Q: A tryptophan beside a leucine in a helix stands out at this binding site. The target is an RNA polymerase sigma-70 region 4 domain-containing protein from unclassified Synechococcus, possibly just one domain of it.

Target sequence: MASLGEPAHACAEDEQLDWLKSVLHQLEGMTGMVLQAHLIEGQSLKDLAQAMNCSRSSLRRHLHEGLSTLREWARRDGLIHVQTR

Starting nanobody: QVQLVESGGGPVEAGGSLRLSCAASGRTSDIRLIAWFRQAPGKEREFLSVLLWDVGLTSIADSVKGRFTMSRDPAKITVYLQMNGLKPEDTAVYYCAASSGGGLEAARRPEAYDDWGQGTQVTVSS

The two are predicted to dock like this:
């Protein structure tokens, strides 16, 4: 059996995408929605702000908070411990 | 627009290792995805790996999983492809590509990428 310290190992592509989708469901409210649309679907913050009738600065705050959380969780779960940021 | 320059290719014996570098310049604040592809003679361009710039998450193609690893330098706009256990079948021109749009769902397709490097040749002898 591989150890827990096995390099969080480069997960197969599907595993990292599945991990990301899973953890995005754990983020509450608008933060989760912004991350899903931006990182998975590739929508710009400009287009999201227009579609959601809210300011780009509000969405940028949600994005920054969500990315910080994602980096922390990815490090905790061993997905990026050999990656920077 | 982003300029990409690959380096680190060359001849290597089977079983050996190489580390490729891709240095980005220009409008690098726009990068959302950066990826490695390769193209062997007479074949289509093959996806190898992608890094989601804002998170640092990487994804590796099944064909090279366990042998190739993608990473980036936190101090520079530079990404790396560490290639271990090289085989003659890995002989190809290796390309770095960057996209300012799109997300992980489109990342395996060459058409998702706006900017490409000129490529670096890797030749693995038996």
């Amino acid at each position: 059996m591989a150890s827990l310290g096995e390099p969080a190992h480069a997960c197969a592509e599907d595993e990292q995408l599945d991990w990301l989708k899973s953890v995005l469901h754990q983020l509450e409210g608008m933060t989760g929605m912004v991350l899903q649309a931006h990182l998975i679907e590739g929508q710009s913050l400009k287009d999201l702000a227009q579609a959601m009738n809210c300011s780009r600065s509000s969405l940028r705050r949600h994005l920054h908070e969500g990315l910080s959380t994602l980096r922390e969780w990815a490090r905790r779960d061993g997905l990026i411990h050999v990656q920077t940021r | 627009q982003v300029q990409l320059v690959e380096s680190g290719g060359g001849p290597v014996e089977a079983g050996g290792s190489l580390r490729l570098s891709c240095a980005a310049s220009g409008r690098t604040s726009d990068i959302r995805l950066i990826a490695w592809f390769r193209q062997a003679p007479g074949k289509e361009r093959e996806f190898l790996s992608v890094l989601l710039w804002d998170v640092g998450l990487t994804s590796i193609a099944d064909s090279v999983k366990g042998r190739f690893t993608m990473s980036r330098d936190p101090a520079k706009i530079t990404v790396y492809l560490q290639m271990n256990g090289l085989k003659p079948e890995d002989t190809a021109v290796y390309y770095c590509a960057a996209s300012s749009g799109g997300g992980l769902e489109a990342a395996r397709r060459p058409e998702a990428y706006d900017d490409w490097g000129q490529g670096t040749q890797v030749t693995v002898s038996s």

What evidence do we have?

A: Every structure and every effect on binding here comes from calculation, with designs judged by an interface score and nothing measured. Numbering is sequential along each chain, with no antibody scheme.

The tryptophan is W19. The binder's CDR2 lies across it and the hydrophobic target residues L20, L39, L67, L70, L79 and I80. R32 in CDR1 meets the target's H38, while CDR3 reaches the target's L17, K21, L39 and I40. Each variant is compared with the baseline, the best design so far.

Q: What does L57R do in the binder's CDR2?

A: It is predicted to be severely damaging. L57 rests against the target's W19, L20, L79 and I80, and with arginine the complex cannot be modelled reliably. A charge is probably hard to bury in so greasy a patch.

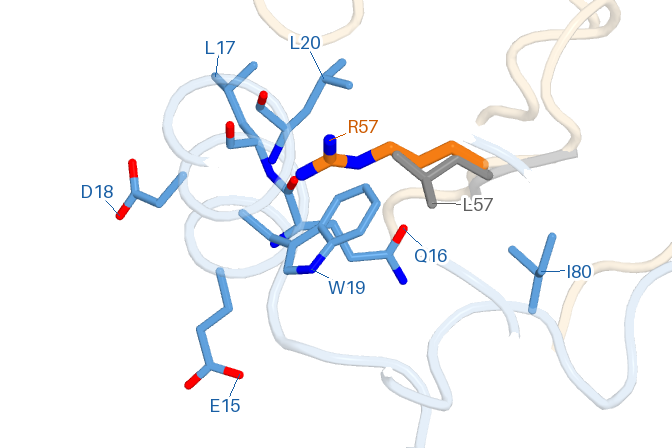
L57R laid onto the earlier pose near target W19, L20 and I80, with the old side chain gray, the new one orange and target residues blue. Here and below, any dashes link polar atoms that lie close in one sampled model; the text follows the consensus of the predictions, so the two can differ.

Q: And E105L, in CDR3?

A: The swap is predicted to be tolerated, with no real change. E105 forms a salt bridge with the target's K21 and leans on I40. Leucine gives up the bridge, keeps the packing and makes a backbone hydrogen bond with I40, so the charge pair seems dispensable. Without a gain, the starting design remains the baseline.

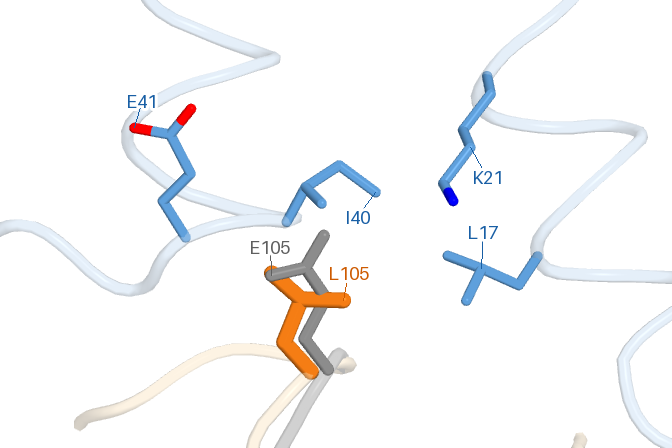
E105L with target L17, K21, I40 and E41.

Q: How does L52Y fare in CDR2?

A: It is far inferior by the score. L52 sits against the target's L39, whereas the tyrosine variant finds no dependable binding position. The larger, rigid ring may not fit that leucine-to-leucine contact.

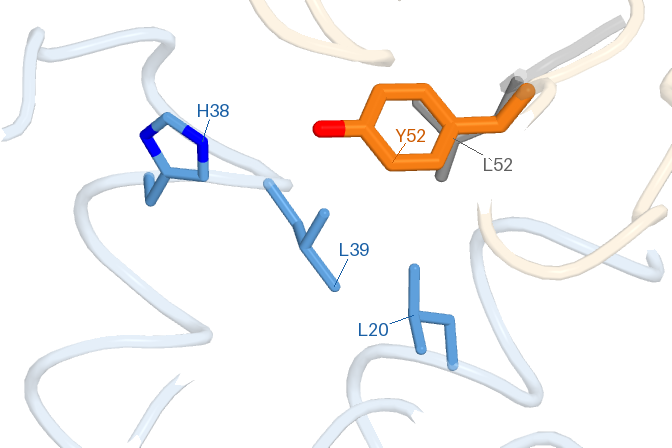
L52Y with target L20, H38 and L39.

Q: What about G102K in CDR3?

A: This variant is expected to be a stronger binder and becomes the baseline. Glycine only grazes the target's H38 and G42, and lysine only grazes G42. Elsewhere, the binder's E105 gains packing against the target's E41, while R32 loses its hydrogen bond to the H38 backbone. These contacts do not clearly explain the gain.

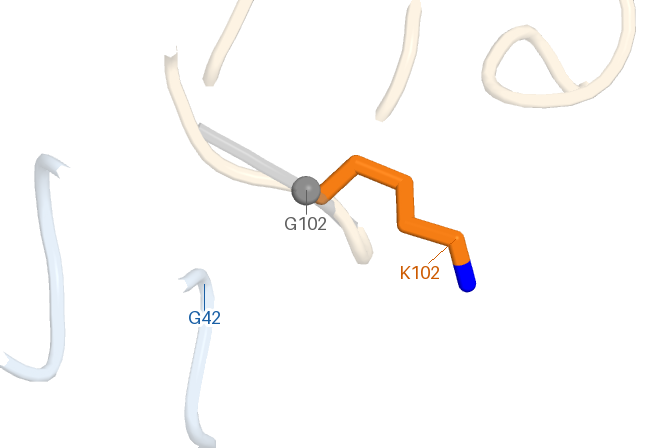
G102K beside target G42.

Q: What happens with L57S?

A: A much weaker binder is expected. In this baseline, L57 covers the target's Q16, W19, L20 and L79, and serine leaves no trustworthy model of the complex. Being small and polar, it presumably cannot replace leucine's hydrophobic surface.

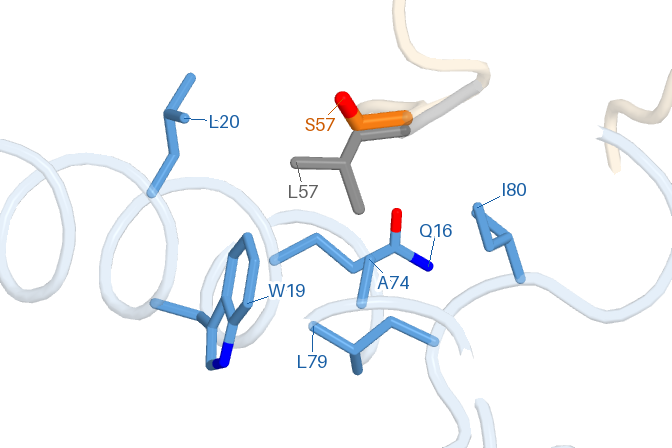
L57S laid onto the earlier pose near target Q16, W19, L20 and L79.

Q: Suppose R32Y, L52S and L57I come together?

A: The combination is predicted to be very damaging. The binder shifts, with Y32 spreading over the target's H38, G42, Q43 and S44, and S52 hardly reaching L39. I57 keeps L20 but trades Q16, W19 and L79 for L39, I80 and V82. The binder's D54 and V55 also lose their original contacts with the helix bearing L67, L70 and R71. No single swap can be blamed from this variant.

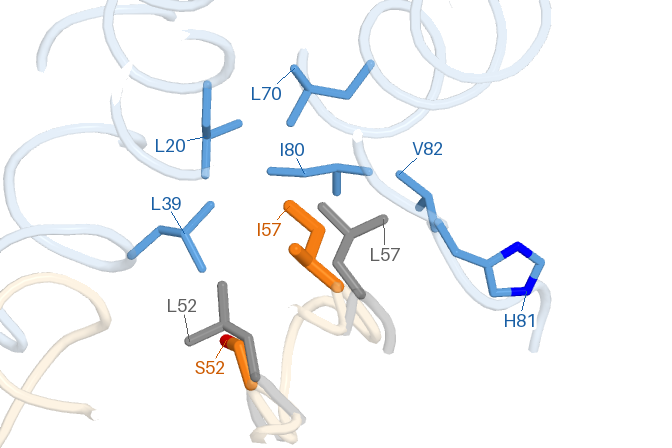
L57I and L52S near target L20, L39, I80 and V82, with the old binder laid onto the new pose.

Q: What does D54E do in CDR2?

A: It is superior by the score and joins G102K in the baseline. D54 touches the target's L67 and hydrogen bonds through its backbone to R71. Glutamate retains both and adds packing and a hydrogen bond with H38, while the binder's R32 regains its bond to the H38 backbone. The extra methylene likely lets the same charge reach the histidine.

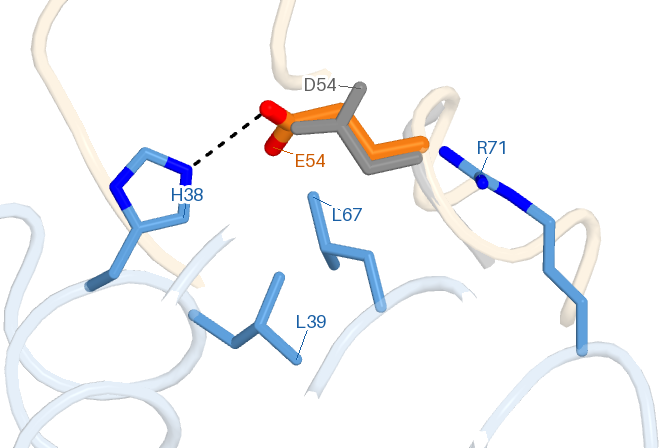
D54E with target H38, L39, L67 and R71.

Q: How about R32A, G56D and S59Y at once?

A: That variant is markedly inferior by the score. R32 hydrogen bonds to the target's backbone at H38 and G42, but alanine holds no lasting contact. G56 skims Q16 and I80, while D56 skims the target's tail from V82 to R85. Y59 exchanges serine's hydrogen bond with D14 for packing on Q16. The binder also moves, taking L57 off W19, and the swaps' separate effects are unknown.

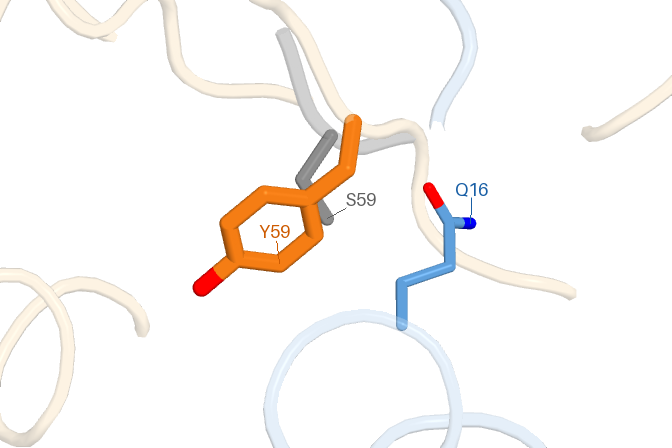
S59Y near target Q16, with the old binder laid onto the new pose.

Q: And G103D in CDR3?

A: The prediction is that it is highly damaging. G103 lies close along the target from H38 to G42, with only light contact. Aspartate presses against E41, and despite some new contacts elsewhere, the binder loses the backbone hydrogen bond from L104 to L39, along with the bonds from R32 to G42 and S59 to D14. Crowding, or placing an acid beside an acid, could be responsible.

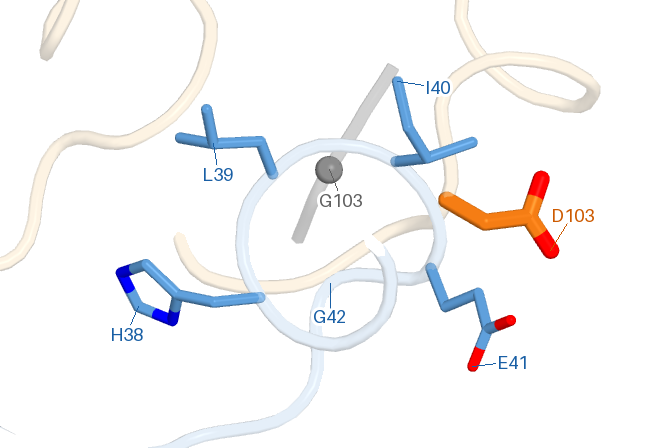
G103D along target H38, L39, I40, E41 and G42.

Q: What comes of T58E in CDR2?

A: It is expected to be a weaker binder. Threonine and glutamate both hydrogen bond to the target's Q16 through their backbone, and the binder's R108 even gains a salt bridge with D14. The contacts leave the decline unexplained, though added negative charge may suit this acidic end of the target poorly.

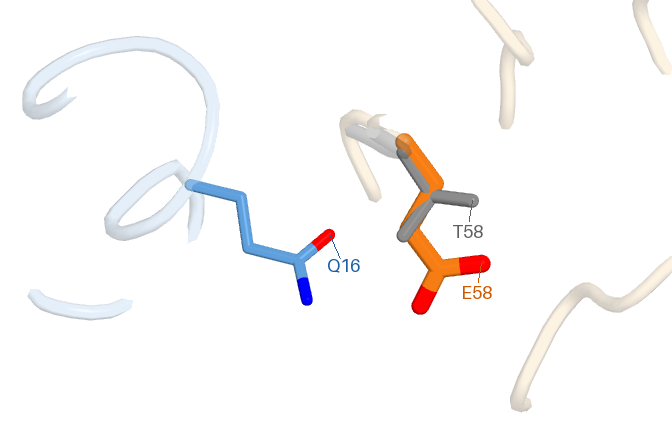
T58E beside target Q16.

Q: What about L57Q?

A: Glutamine is inferior by the score. It keeps leucine's contacts with the target's W19 and L79 but lets go of Q16 and L20. The binder shifts, breaking the hydrogen bonds from its T58 to Q16 and S59 to D14. Moderately sized and uncharged, glutamine may fit better than serine or arginine, yet its amide seems a poor match for the hydrophobic patch.

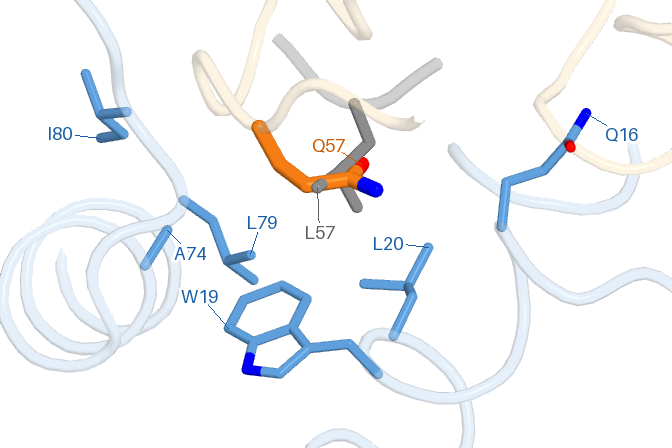
L57Q with target Q16, W19, L20 and L79.

Q: How does V55W do in CDR2?

A: Expect a far weaker binder. V55 nestles against the target's L39 and L70, while tryptophan spreads across W19, L20, L67, L70, R71 and V82. The binder moves, with its E54 coming off L67 and L57 off W19. The large ring appears to win its contacts by displacing its neighbours.

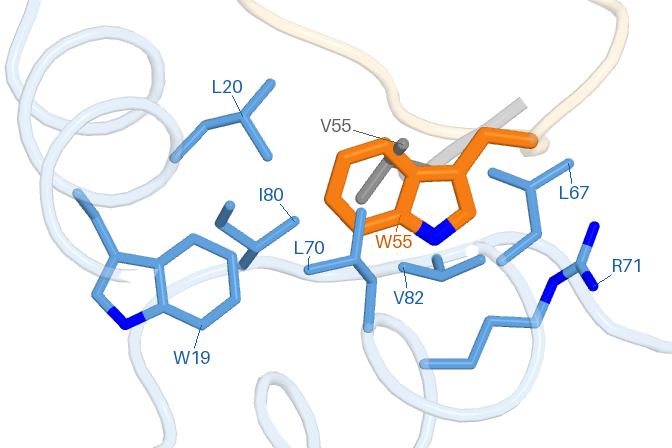
V55W among target W19, L20, L67, L70, R71 and V82.

Q: What if L57I is combined with G101T and L104M in CDR3?

A: Together they are predicted to be advantageous, and all enter the baseline. I57 covers the target's Q16, W19, L20 and L79 just as leucine does, and T101, like glycine, only brushes G42. M104 keeps the backbone hydrogen bonds with L39 and I40, but its side chain rests on L17 where leucine's rests on I40. The flexible methionine may suit that surface, although no variant isolates any of these swaps.

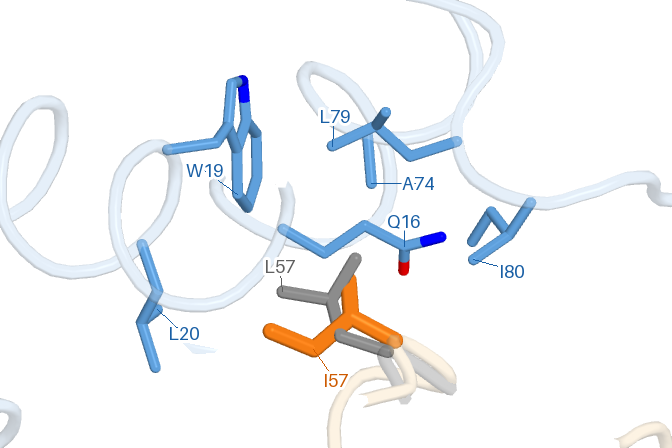
L57I with target Q16, W19, L20 and L79.

Q: And R32L with G56P and S59R?

A: This set is expected to make a weaker binder. L32 still touches the target's H38 but cannot make arginine's hydrogen bonds to the H38 and G42 backbone. P56 packs against I80, which glycine only skims, and R59 turns serine's hydrogen bond with D14 into a salt bridge while touching L17. Meanwhile, the binder's E54 loses H38 and V55 loses L39. The losses around H38 plausibly outweigh the gains, but the cause is not isolated.

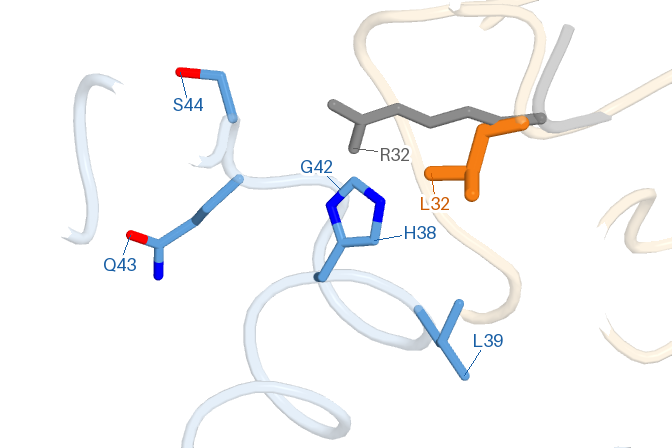
R32L near target H38, L39 and G42.

Q: What do T58Q, S59Y and R108Y do together?

A: They are predicted to be heavily damaging. Q58 keeps the backbone bond to the target's Q16 and adds contact with H81, while Y59 leaves D14 for Q16 and L17. In CDR3, Y108 gives up arginine's salt bridge with D14 and scarcely reaches G5 and E13. The binder shifts, bringing its framework against H81 and Q83. Abandoning D14 may contribute, though the swaps cannot be separated.

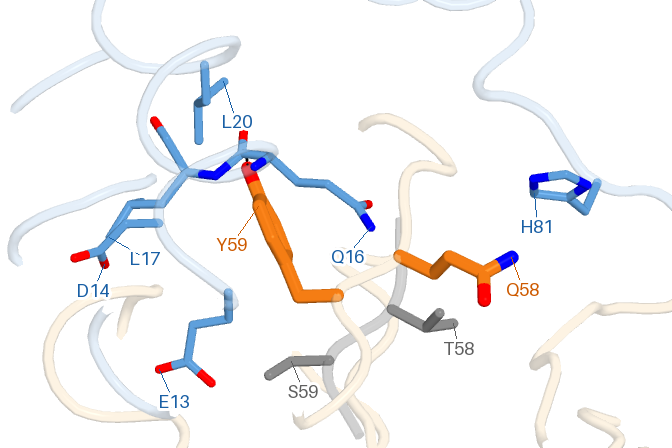
S59Y and T58Q near target D14, Q16, L17 and H81.

Q: What about R32Y on its own?

A: By the score it is greatly inferior. Tyrosine lies against the target's H38 and G42 and hydrogen bonds to H38, but arginine's bonds to the backbone of those residues vanish. The binder shifts, and its T58 loses the bond to Q16. This suggests that arginine's flexible reach and ability to donate hydrogen bonds to backbone carbonyls help hold the binder in place.

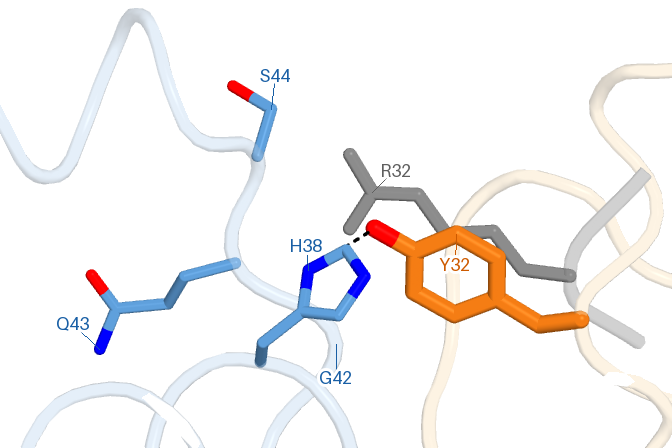
R32Y with target H38, G42, Q43 and S44.

Q: And R32W, T58P and R108Q?

A: That variant is expected to be a much weaker binder. In the baseline, these positions bond to the target's H38 and G42, Q16, and D14, respectively. With the swaps, no credible bound arrangement emerges. Tryptophan is bulky, proline has no backbone NH and glutamine cannot form a salt bridge, so any of them could contribute.

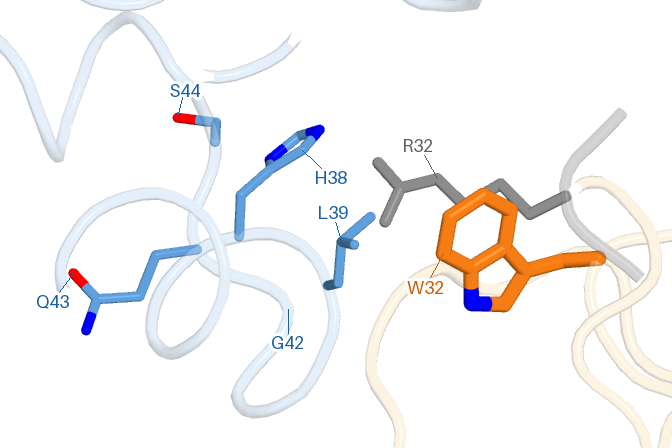
R32W near target H38, G42, Q43 and S44.

Q: Which design is best overall?

A: The one carrying D54E, L57I, G101T, G102K and L104M. It is far superior to the start by the score, and its interface is modelled with confidence.

Final sequence: QVQLVESGGGPVEAGGSLRLSCAASGRTSDIRLIAWFRQAPGKEREFLSVLLWEVGITSIADSVKGRFTMSRDPAKITVYLQMNGLKPEDTAVYYCAASSTKGMEAARRPEAYDDWGQGTQVTVSS

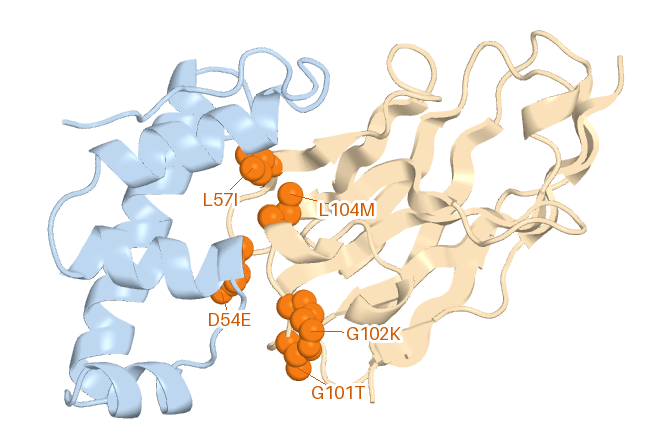
The whole final complex, with the target pale blue, the binder pale orange and side chains that differ from the start as orange spheres.

Q: So what does this target want from a binder?

A: The predictions favor modestly sized hydrophobic side chains in CDR2: leucine or isoleucine at binder position 57 for the target's W19, L20 and L79, valine at 55 for L39 and L70, and leucine at 52 for L39. At the target's H38, they favor glutamate at binder position 54 and arginine at 32, which also reaches the G42 backbone.

In CDR3, they favor glycine at 103 and methionine or leucine at 104, whose backbone bonds with the target's L39 and I40. Lysine at 102 is predicted to help for unclear reasons, and 105 accepts glutamate or leucine. The best design also keeps T58 on the target's Q16, and S59 and R108 on D14, though those last positions are changed only in combinations.

The predictions argue against polar or charged residues at 57, large aromatics at 32, 52 and 55, and acids at 58 and 103. New contacts tend not to pay when they push the binder out of position.